Student: The target is an Xcc1710-like domain-containing protein from Pseudomonadota: MSPRMDNEPTTNMIREFSRSRVMIGSRSFDTSFIVTPDTVISPWLRKNRQTLSSSDLLPLLALDVDILLVGTGPTQEIPNPSVYRAFVDQGISIEFMDSVAACRTYNILAGEQRRVGAGITLPVE

The starting binder is a nanobody, numbered sequentially along its chain: QLQLVESGGGLVQAGGSMRLSCAASRNISSLRVGWHRQAPGKQRELVAKIFRGAPFYADSVKGRFTISRDNTKNTVYLQMNSLKVEDTAVYYCAATDKPAKQRYWGQGTQVTVSS

The two are predicted to dock like this:
């Protein structure tokens, strides 16, 4: 039994991901989600979005992080800069990439104890 | 090192107003500063933050709360209007120095909204 049970929670890490399913710890997700080292929010997006809007990104802006990754599904889809201007205004780094890259990059940064969050859309691949 | 000290909390009737202050021990003009709150049994949540004059508000307080700062006094304010019982929490001031490296917290001030 880990001595971390008394307020040193296990860092949320994305363990497995496939086309329509992602594992974080023992929890399984089949919808879009937001993850930080200590929080998971699901669902993130209501449904079938092809292009992210400013309103879609608002939950990410509310996170207490300095680096944000957005997984846009099987391929990278970079939105118009006006969509993420609010993050620039707050001094928050935001990057858009395919969902596999976002999952892997999130794990690296979270493992380095960075203040990172990720919003991941499905399908991942 | 940065010290942050909150003040202005207390008991207030629902529908009332209150202003919180956060005094910083040094200049904070280049920092992202803000307010978080934690109600009993809940996770700490962002209330409002401001960077270079650009404020951001959580949906639950938008239109009722206003964040501001006075850099000449090294002070951050949270004006809370139309208070609701669900606004009851300990409110914490926070400042981020050098993104991704250093975060500072105050000790918190209790806000209790009675019906």
């Amino acid at each position: 039994m880990s001595p971390r049970m008394d307020n040193e929670p296990t860092t949320n890490m994305i363990r497995e991901f496939s086309r329509s399913r992602v594992m974080i710890g023992s929890r399984s997700f089949d919808t879009s989600f937001i993850v930080t080292p200590d929080t998971v929010i699901s669902p993130w997006l209501r449904k079938n979005r092809q292009t992210l809007s400013s309103s879609d990104l608002l939950p990410l802006l509310a996170l207490d992080v300095d680096i944000l990754l957005v997984g846009t599904g099987p391929t990278q889809e970079i939105p118009n800069p006006s969509v993420y201007r609010a993050f620039v205004d707050q001094g928050i780094s935001i990057e858009f990439m395919d969902s596999v890259a976002a999952c892997r990059t999130y794990n690296i940064l979270a493992g380095e104890q960075r203040r990172v969050g990720a919003g991941i859309t499905l399908p991942v691949e | 090192q940065l010290q942050l000290v909150e003040s202005g909390g207390g008991l207030v009737q629902a529908g009332g107003s209150m202003r919180l202050s956060c005094a910083a021990s040094r200049n904070i003009s280049s920092l992202r500063v803000g307010w978080h709150r934690q109600a009993p049994g809940k996770q700490r949540e962002l209330v409002a933050k401001i960077f270079r004059g650009a404020p951001f508000y959580a949906d639950s307080v938008k239109g009722r709360f206003t964040i501001s700062r006075d850099n000449t006094k090294n002070t951050v304010y949270l004006q809370m209007n139309s208070l609701k019982v669900e606004d009851t929490a300990v409110y914490y001031c926070a400042a981020t120095d050098k993104p991704a490296k250093q975060r500072y917290w105050g000790q918190g001030t209790q806000v209790t909204v009675s019906s």

Tutor: All the structures and effects we discuss are computational predictions, not measurements.

Student: The first mutant is F51Y/F56Y. In the binder's CDR2, Phe51 rests against target Gln90 and Gly91, and Phe56 against target Leu61, Ala62 and Gln90. Is predicted binding preserved, improved, or reduced?

Tutor: Preserved, so the starting design remains the running best. Both tyrosines keep those contacts, and binder Lys98 gains a hydrogen bond to the target's Gly91 backbone. Both sites seem to have room for a hydroxyl on the ring.

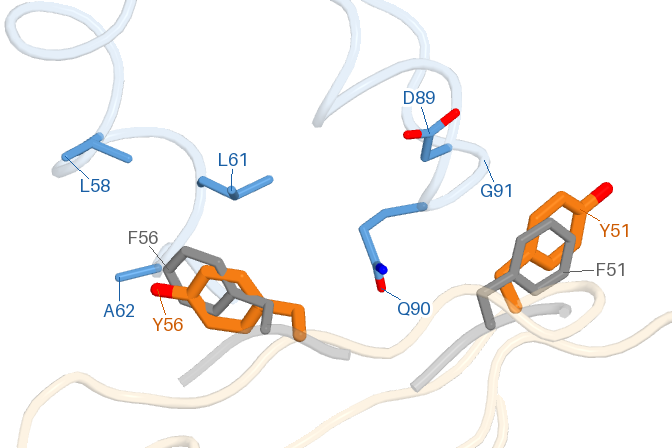
F51Y/F56Y near target Leu61, Ala62, Gln90 and Gly91, with old side chains gray, new ones orange and target residues blue. Here and below, any dashes link polar atoms that lie close in one sampled model; the discussion ignores those that don't recur across predictions.

Student: Binder Lys49 hydrogen-bonds to the backbone of target Leu61 and leans on Gln90, while binder Thr96, in CDR3, grazes target Asp66. What's the verdict on K49S/T96H?

Tutor: Unfavorable: much weaker predicted binding, with no reliable pose. Serine is probably too short to reach that backbone, but the bulkier histidine could share the blame.

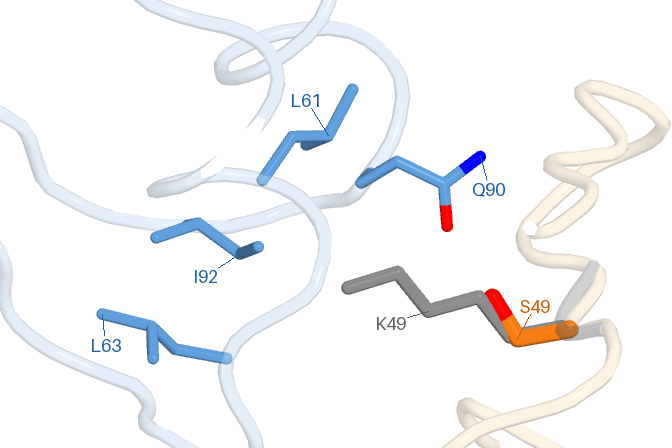
K49S, overlaid on the earlier pose, near target Leu61, Leu63, Gln90 and Ile92.

Student: In CDR1, Arg32 forms a salt bridge with target Asp66 and a hydrogen bond to the target's Gln90 backbone, though it lies near the target's positive Arg115. How does R32P stack up against the running best?

Tutor: Behind it in predicted binding, and its placement is uncertain. Proline can supply neither the charge nor the hydrogen bond, which likely explains the loss.

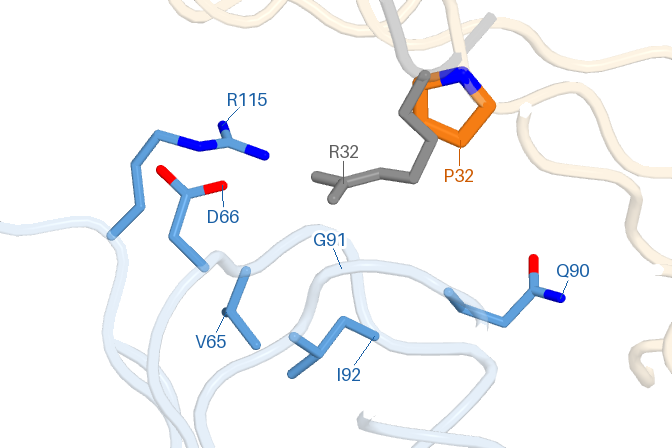
R32P near target Asp66, Gln90 and Arg115.

Student: F51V replaces the binder ring lying against target Gln90 and Gly91. Does binding hold, rise, or fall?

Tutor: It is predicted to fall sharply, leaving no dependable pose. Valine is hydrophobic too, but its short, branched side chain probably cannot cover the surface that a flat ring does.

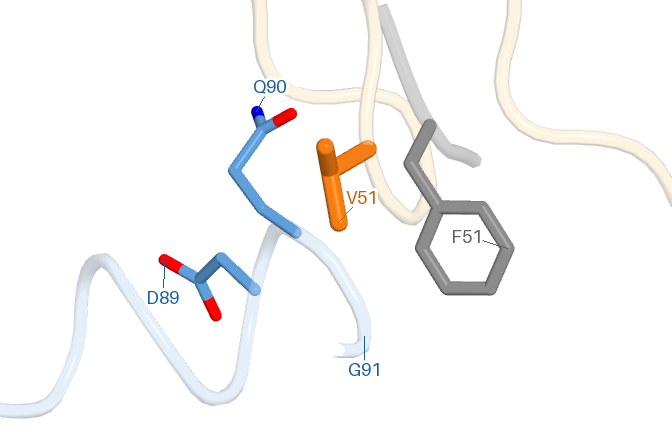
F51V, overlaid on the earlier pose, near target Asp89, Gln90 and Gly91.

Student: Binder Pro55 only brushes target Gln90. What's the verdict on P55L?

Tutor: Unfavorable: weaker computed binding and an uncertain pose. So faint a contact doesn't explain that. Proline may instead hold CDR2 in a shape that positions its neighbors.

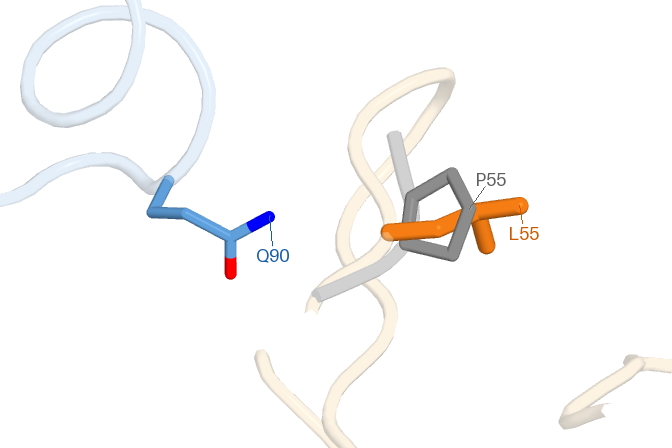
P55L, overlaid on the earlier pose, near target Gln90.

Student: F51Q puts an amide where the binder's ring meets target Gln90 and Gly91. How does it compare with the running best?

Tutor: Far behind in the predictions, with no settled placement. Glutamine has more reach than valine, so length alone seems unable to replace the aromatic face.

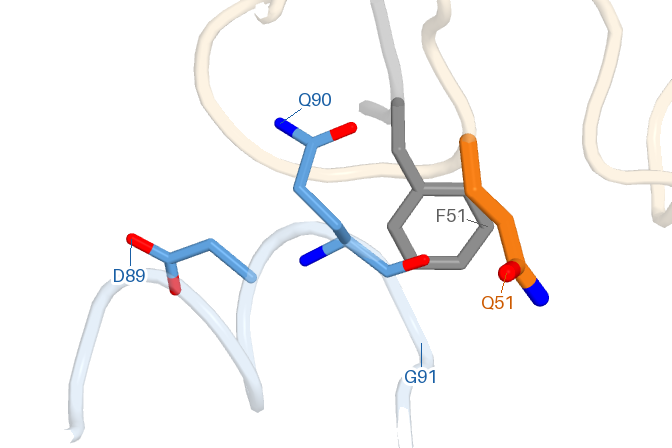
F51Q beside target Asp89, Gln90 and Gly91.

Student: R32L/T96S changes the binder arginine that holds target Asp66 and Gln90, plus the threonine that skims Asp66. Is binding preserved, improved, or reduced?

Tutor: Greatly reduced, by prediction, and the binder cannot be placed reliably. I suspect the loss of arginine's salt bridge and hydrogen bond, since threonine to serine is a mild change, but this pair doesn't separate the two.

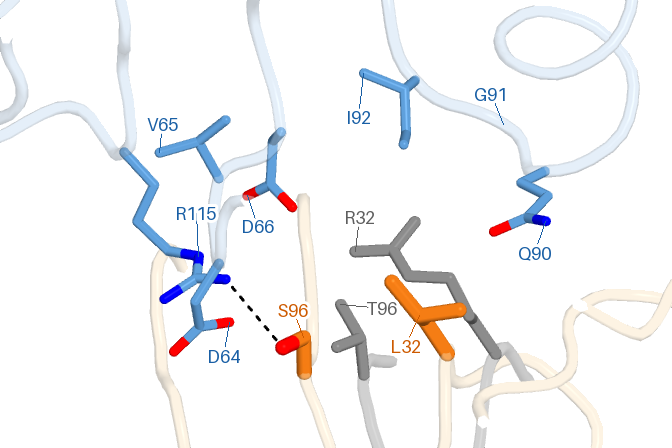
R32L/T96S near target Asp64, Asp66, Gln90 and Arg115.

Student: What's the verdict on R32Y, which gives target Asp66 and Gln90 a tyrosine in place of their arginine partner?

Tutor: Unfavorable: weaker modelled binding, without a trustworthy pose. Tyrosine can donate a hydrogen bond, but it lacks the positive charge that Asp66 appears to favor.

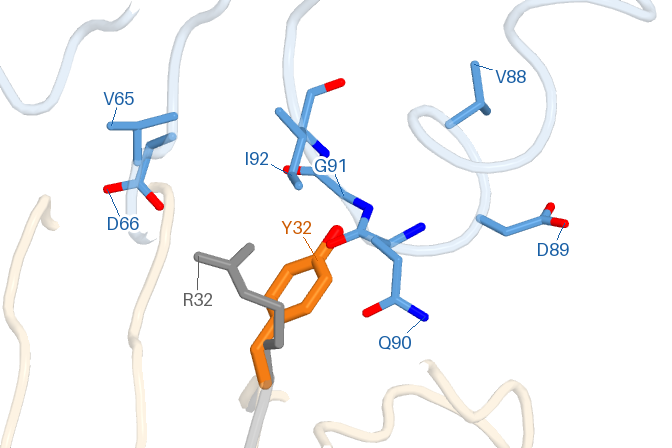
R32Y, overlaid on the earlier pose, near target Asp66, Gln90 and Gly91.

Student: And F51N, again at the binder ring covering target Gln90 and Gly91? Where does it stand against the running best?

Tutor: Far behind on predicted binding, with its pose unresolved. Asparagine is short and polar. Glycine has no side chain, so the target likely presents exposed backbone here, which suits a broad, flat partner.

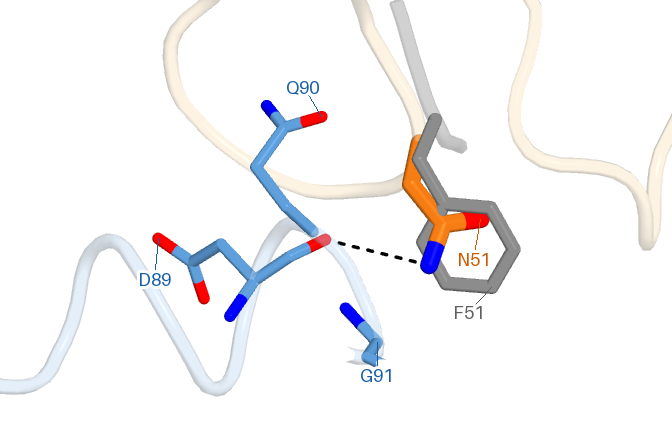
F51N beside target Asp89, Gln90 and Gly91.

Student: In the running best, Lys98 of CDR3 makes no lasting contact with the target. Is binding preserved, improved, or reduced following K98L?

Tutor: Improved in the prediction, making this the new running best. Leu98 settles against target Asp66 and Gly91. A flexible lysine tends to stay in water, whereas leucine probably gains by burying itself against the target.

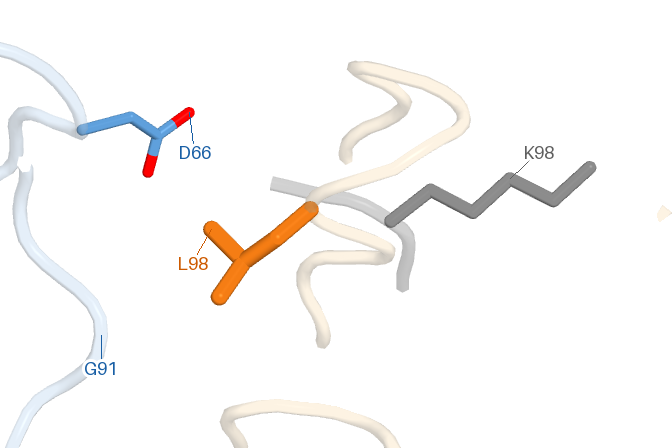
K98L beside target Asp66 and Gly91.

Student: With Leu98 in place, binder Arg32 still bonds to target Asp66 and the Gln90 backbone. What's the verdict on R32W?

Tutor: Unfavorable: much weaker predicted binding and no clear pose. Like proline, leucine and tyrosine, tryptophan cannot form the salt bridge. Bulk is apparently no substitute for arginine's charge and reach.

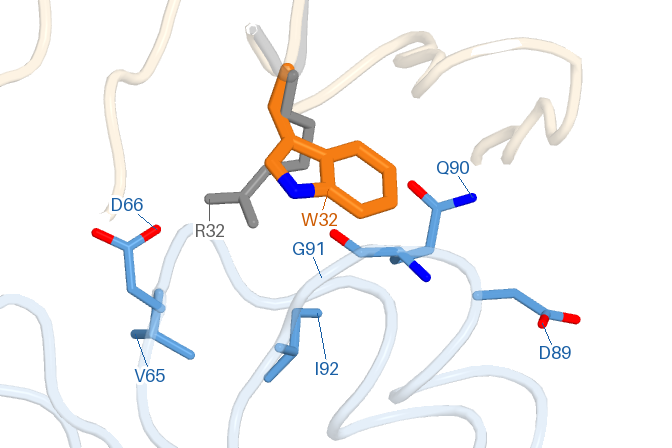
R32W, overlaid on the earlier pose, near target Asp66, Gln90 and Ile92.

Student: Binder Leu98 touches target Asp66 and Gly91, and binder Arg103 forms a salt bridge with target Asp64, near target Arg115. How does L98K/R103W stack up?

Tutor: Far behind the running best in computed binding, with no reliable placement. Restoring lysine gives up the earlier gain, but this drop is larger than that gain. That suggests replacing Arg103 also hurts, plausibly by breaking the bridge to Asp64.

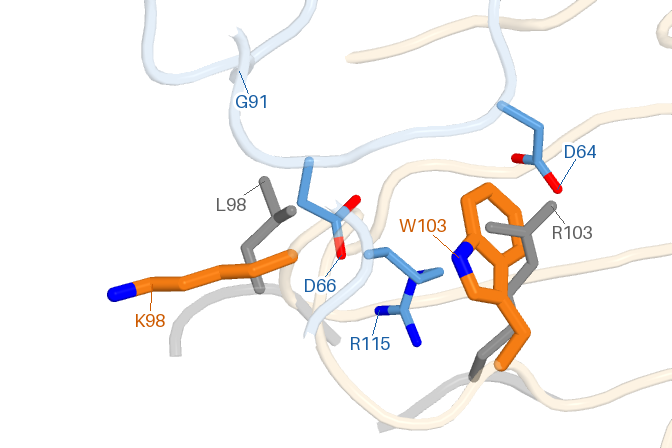
L98K/R103W, overlaid on the earlier pose, near target Asp64, Asp66, Gly91 and Arg115.

Student: Binder Ala54 sits against target Asp89, and its backbone hydrogen-bonds to target Gln90. Binder Thr96 lightly touches target Asp66 and Arg115. Does A54T/T96D preserve, improve, or reduce binding?

Tutor: It improves predicted binding, and both substitutions join Leu98 in the running best. Thr54 keeps alanine's contacts, while Asp96 forms a salt bridge with Arg115 despite lying near the negative Asp66. Elsewhere, binder Lys49 loses its hydrogen bond to target Leu61, and Leu98 its contact with Asp66. The new bridge or a fuller fit from threonine may outweigh those losses, but neither substitution can take sole credit.

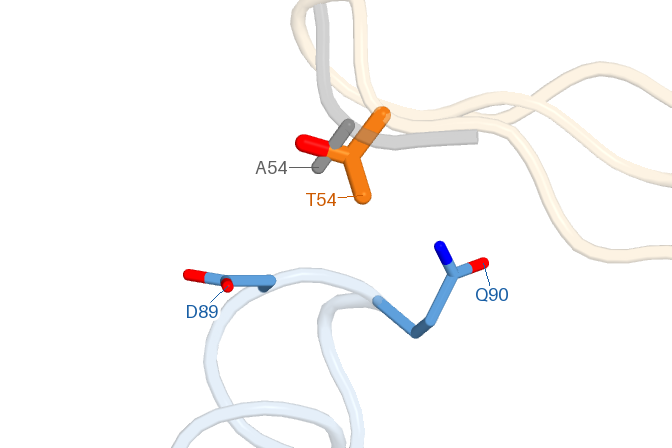
A54T beside target Asp89 and Gln90.

Student: Binder Phe51 still lies over target Gln90 and Gly91. What's the verdict on F51H?

Tutor: Indifferent: no real change in expected binding, so Phe51 stays. Histidine keeps both contacts. It is polar, like glutamine and asparagine, yet tolerated, which points to the aromatic ring as the feature that matters.

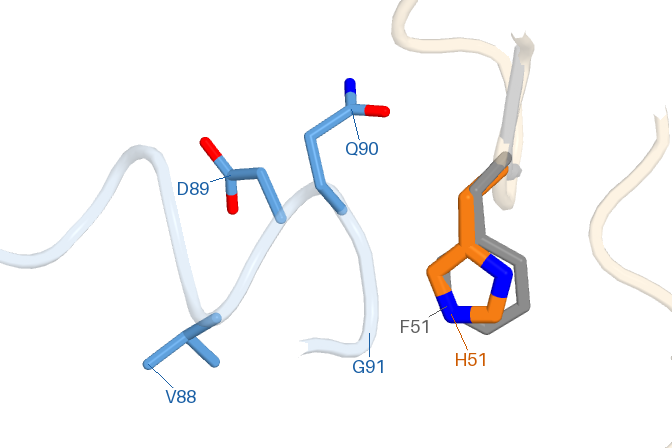
F51H beside target Val88, Asp89, Gln90 and Gly91.

Student: Binder Phe56 now rests on Leu61 and Ala62, in a target helix. How does F56W compare with the running best?

Tutor: Ahead of it in predicted binding, so Trp56 is carried forward. It touches the same residues, and its larger ring probably covers this hydrophobic patch more fully. Binder Lys49 also regains its hydrogen bond to the Leu61 backbone, while His36 in the binder's framework loses contact with target Asp64.

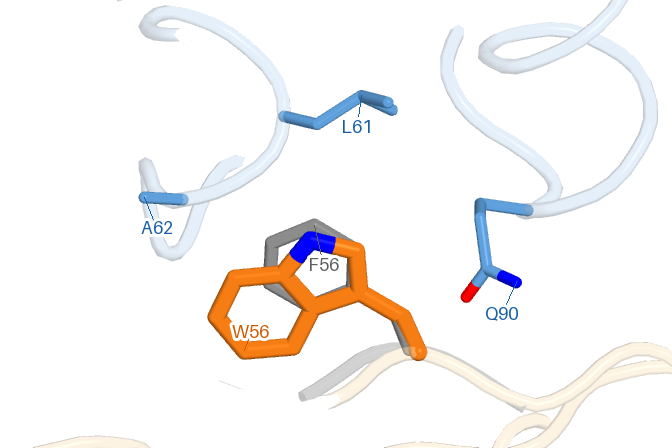
F56W beside target Leu61, Ala62 and Gln90.

Student: F51Y/D96T alters the binder ring on target Gln90 and Gly91, and the aspartate paired with target Arg115. Is binding preserved, improved, or reduced?

Tutor: Preserved, as modelled, so the running best is unchanged. Tyr51 keeps the ring's contacts, and Thr96 only grazes target Asp66 and Arg115. Binder Leu98 touches Asp66 again, and binder Arg32 is no longer close to Arg115. The Asp96 bridge therefore looks dispensable, perhaps because repulsion from Asp66 offsets it, though tyrosine could be masking a loss.

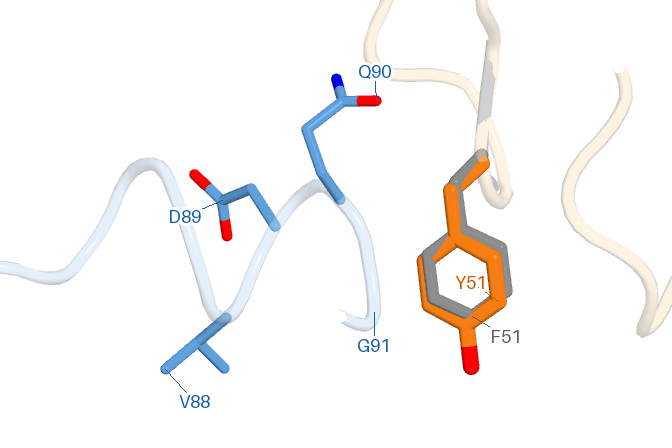
F51Y beside target Val88, Asp89, Gln90 and Gly91.

Student: Which design is best overall?

Tutor: The one carrying A54T/F56W/T96D/K98L. It is predicted to bind far better than the start, with a confidently modelled interface: QLQLVESGGGLVQAGGSMRLSCAASRNISSLRVGWHRQAPGKQRELVAKIFRGTPWYADSVKGRFTISRDNTKNTVYLQMNSLKVEDTAVYYCAADDLPAKQRYWGQGTQVTVSS

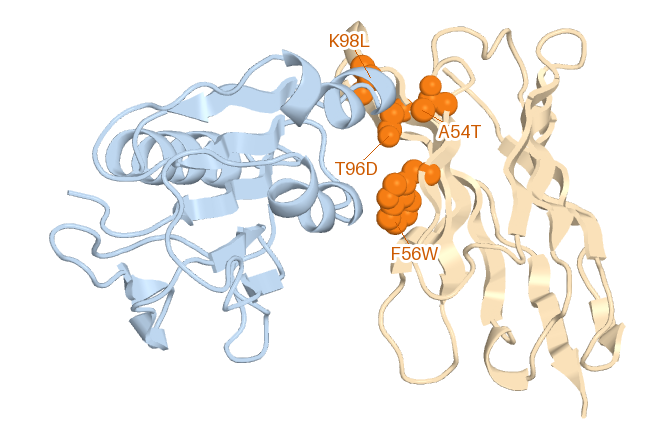
The final complex, with the target pale blue, the binder pale orange and side chains that differ from the start as orange spheres.

Student: So what does this target want from a binder?

Tutor: The predictions favor arginine at binder position 32, pairing with target Asp66, and probably at 103, pairing with target Asp64. They favor an aromatic ring at 51 over target Gln90 and Gly91, whether phenylalanine, tyrosine or histidine. They also favor tryptophan at 56 on target Leu61 and Ala62, and leucine over lysine at 98 beside target Gly91. Binder Thr54 and Asp96 help as a pair, with their separate shares uncertain.

They argue against uncharged replacements for binder Arg32, against valine or amides at 51, and against trading Pro55 for leucine. Binder Lys49, which reaches the target's Leu61 backbone, also looks worth keeping, although that evidence comes from a double mutant.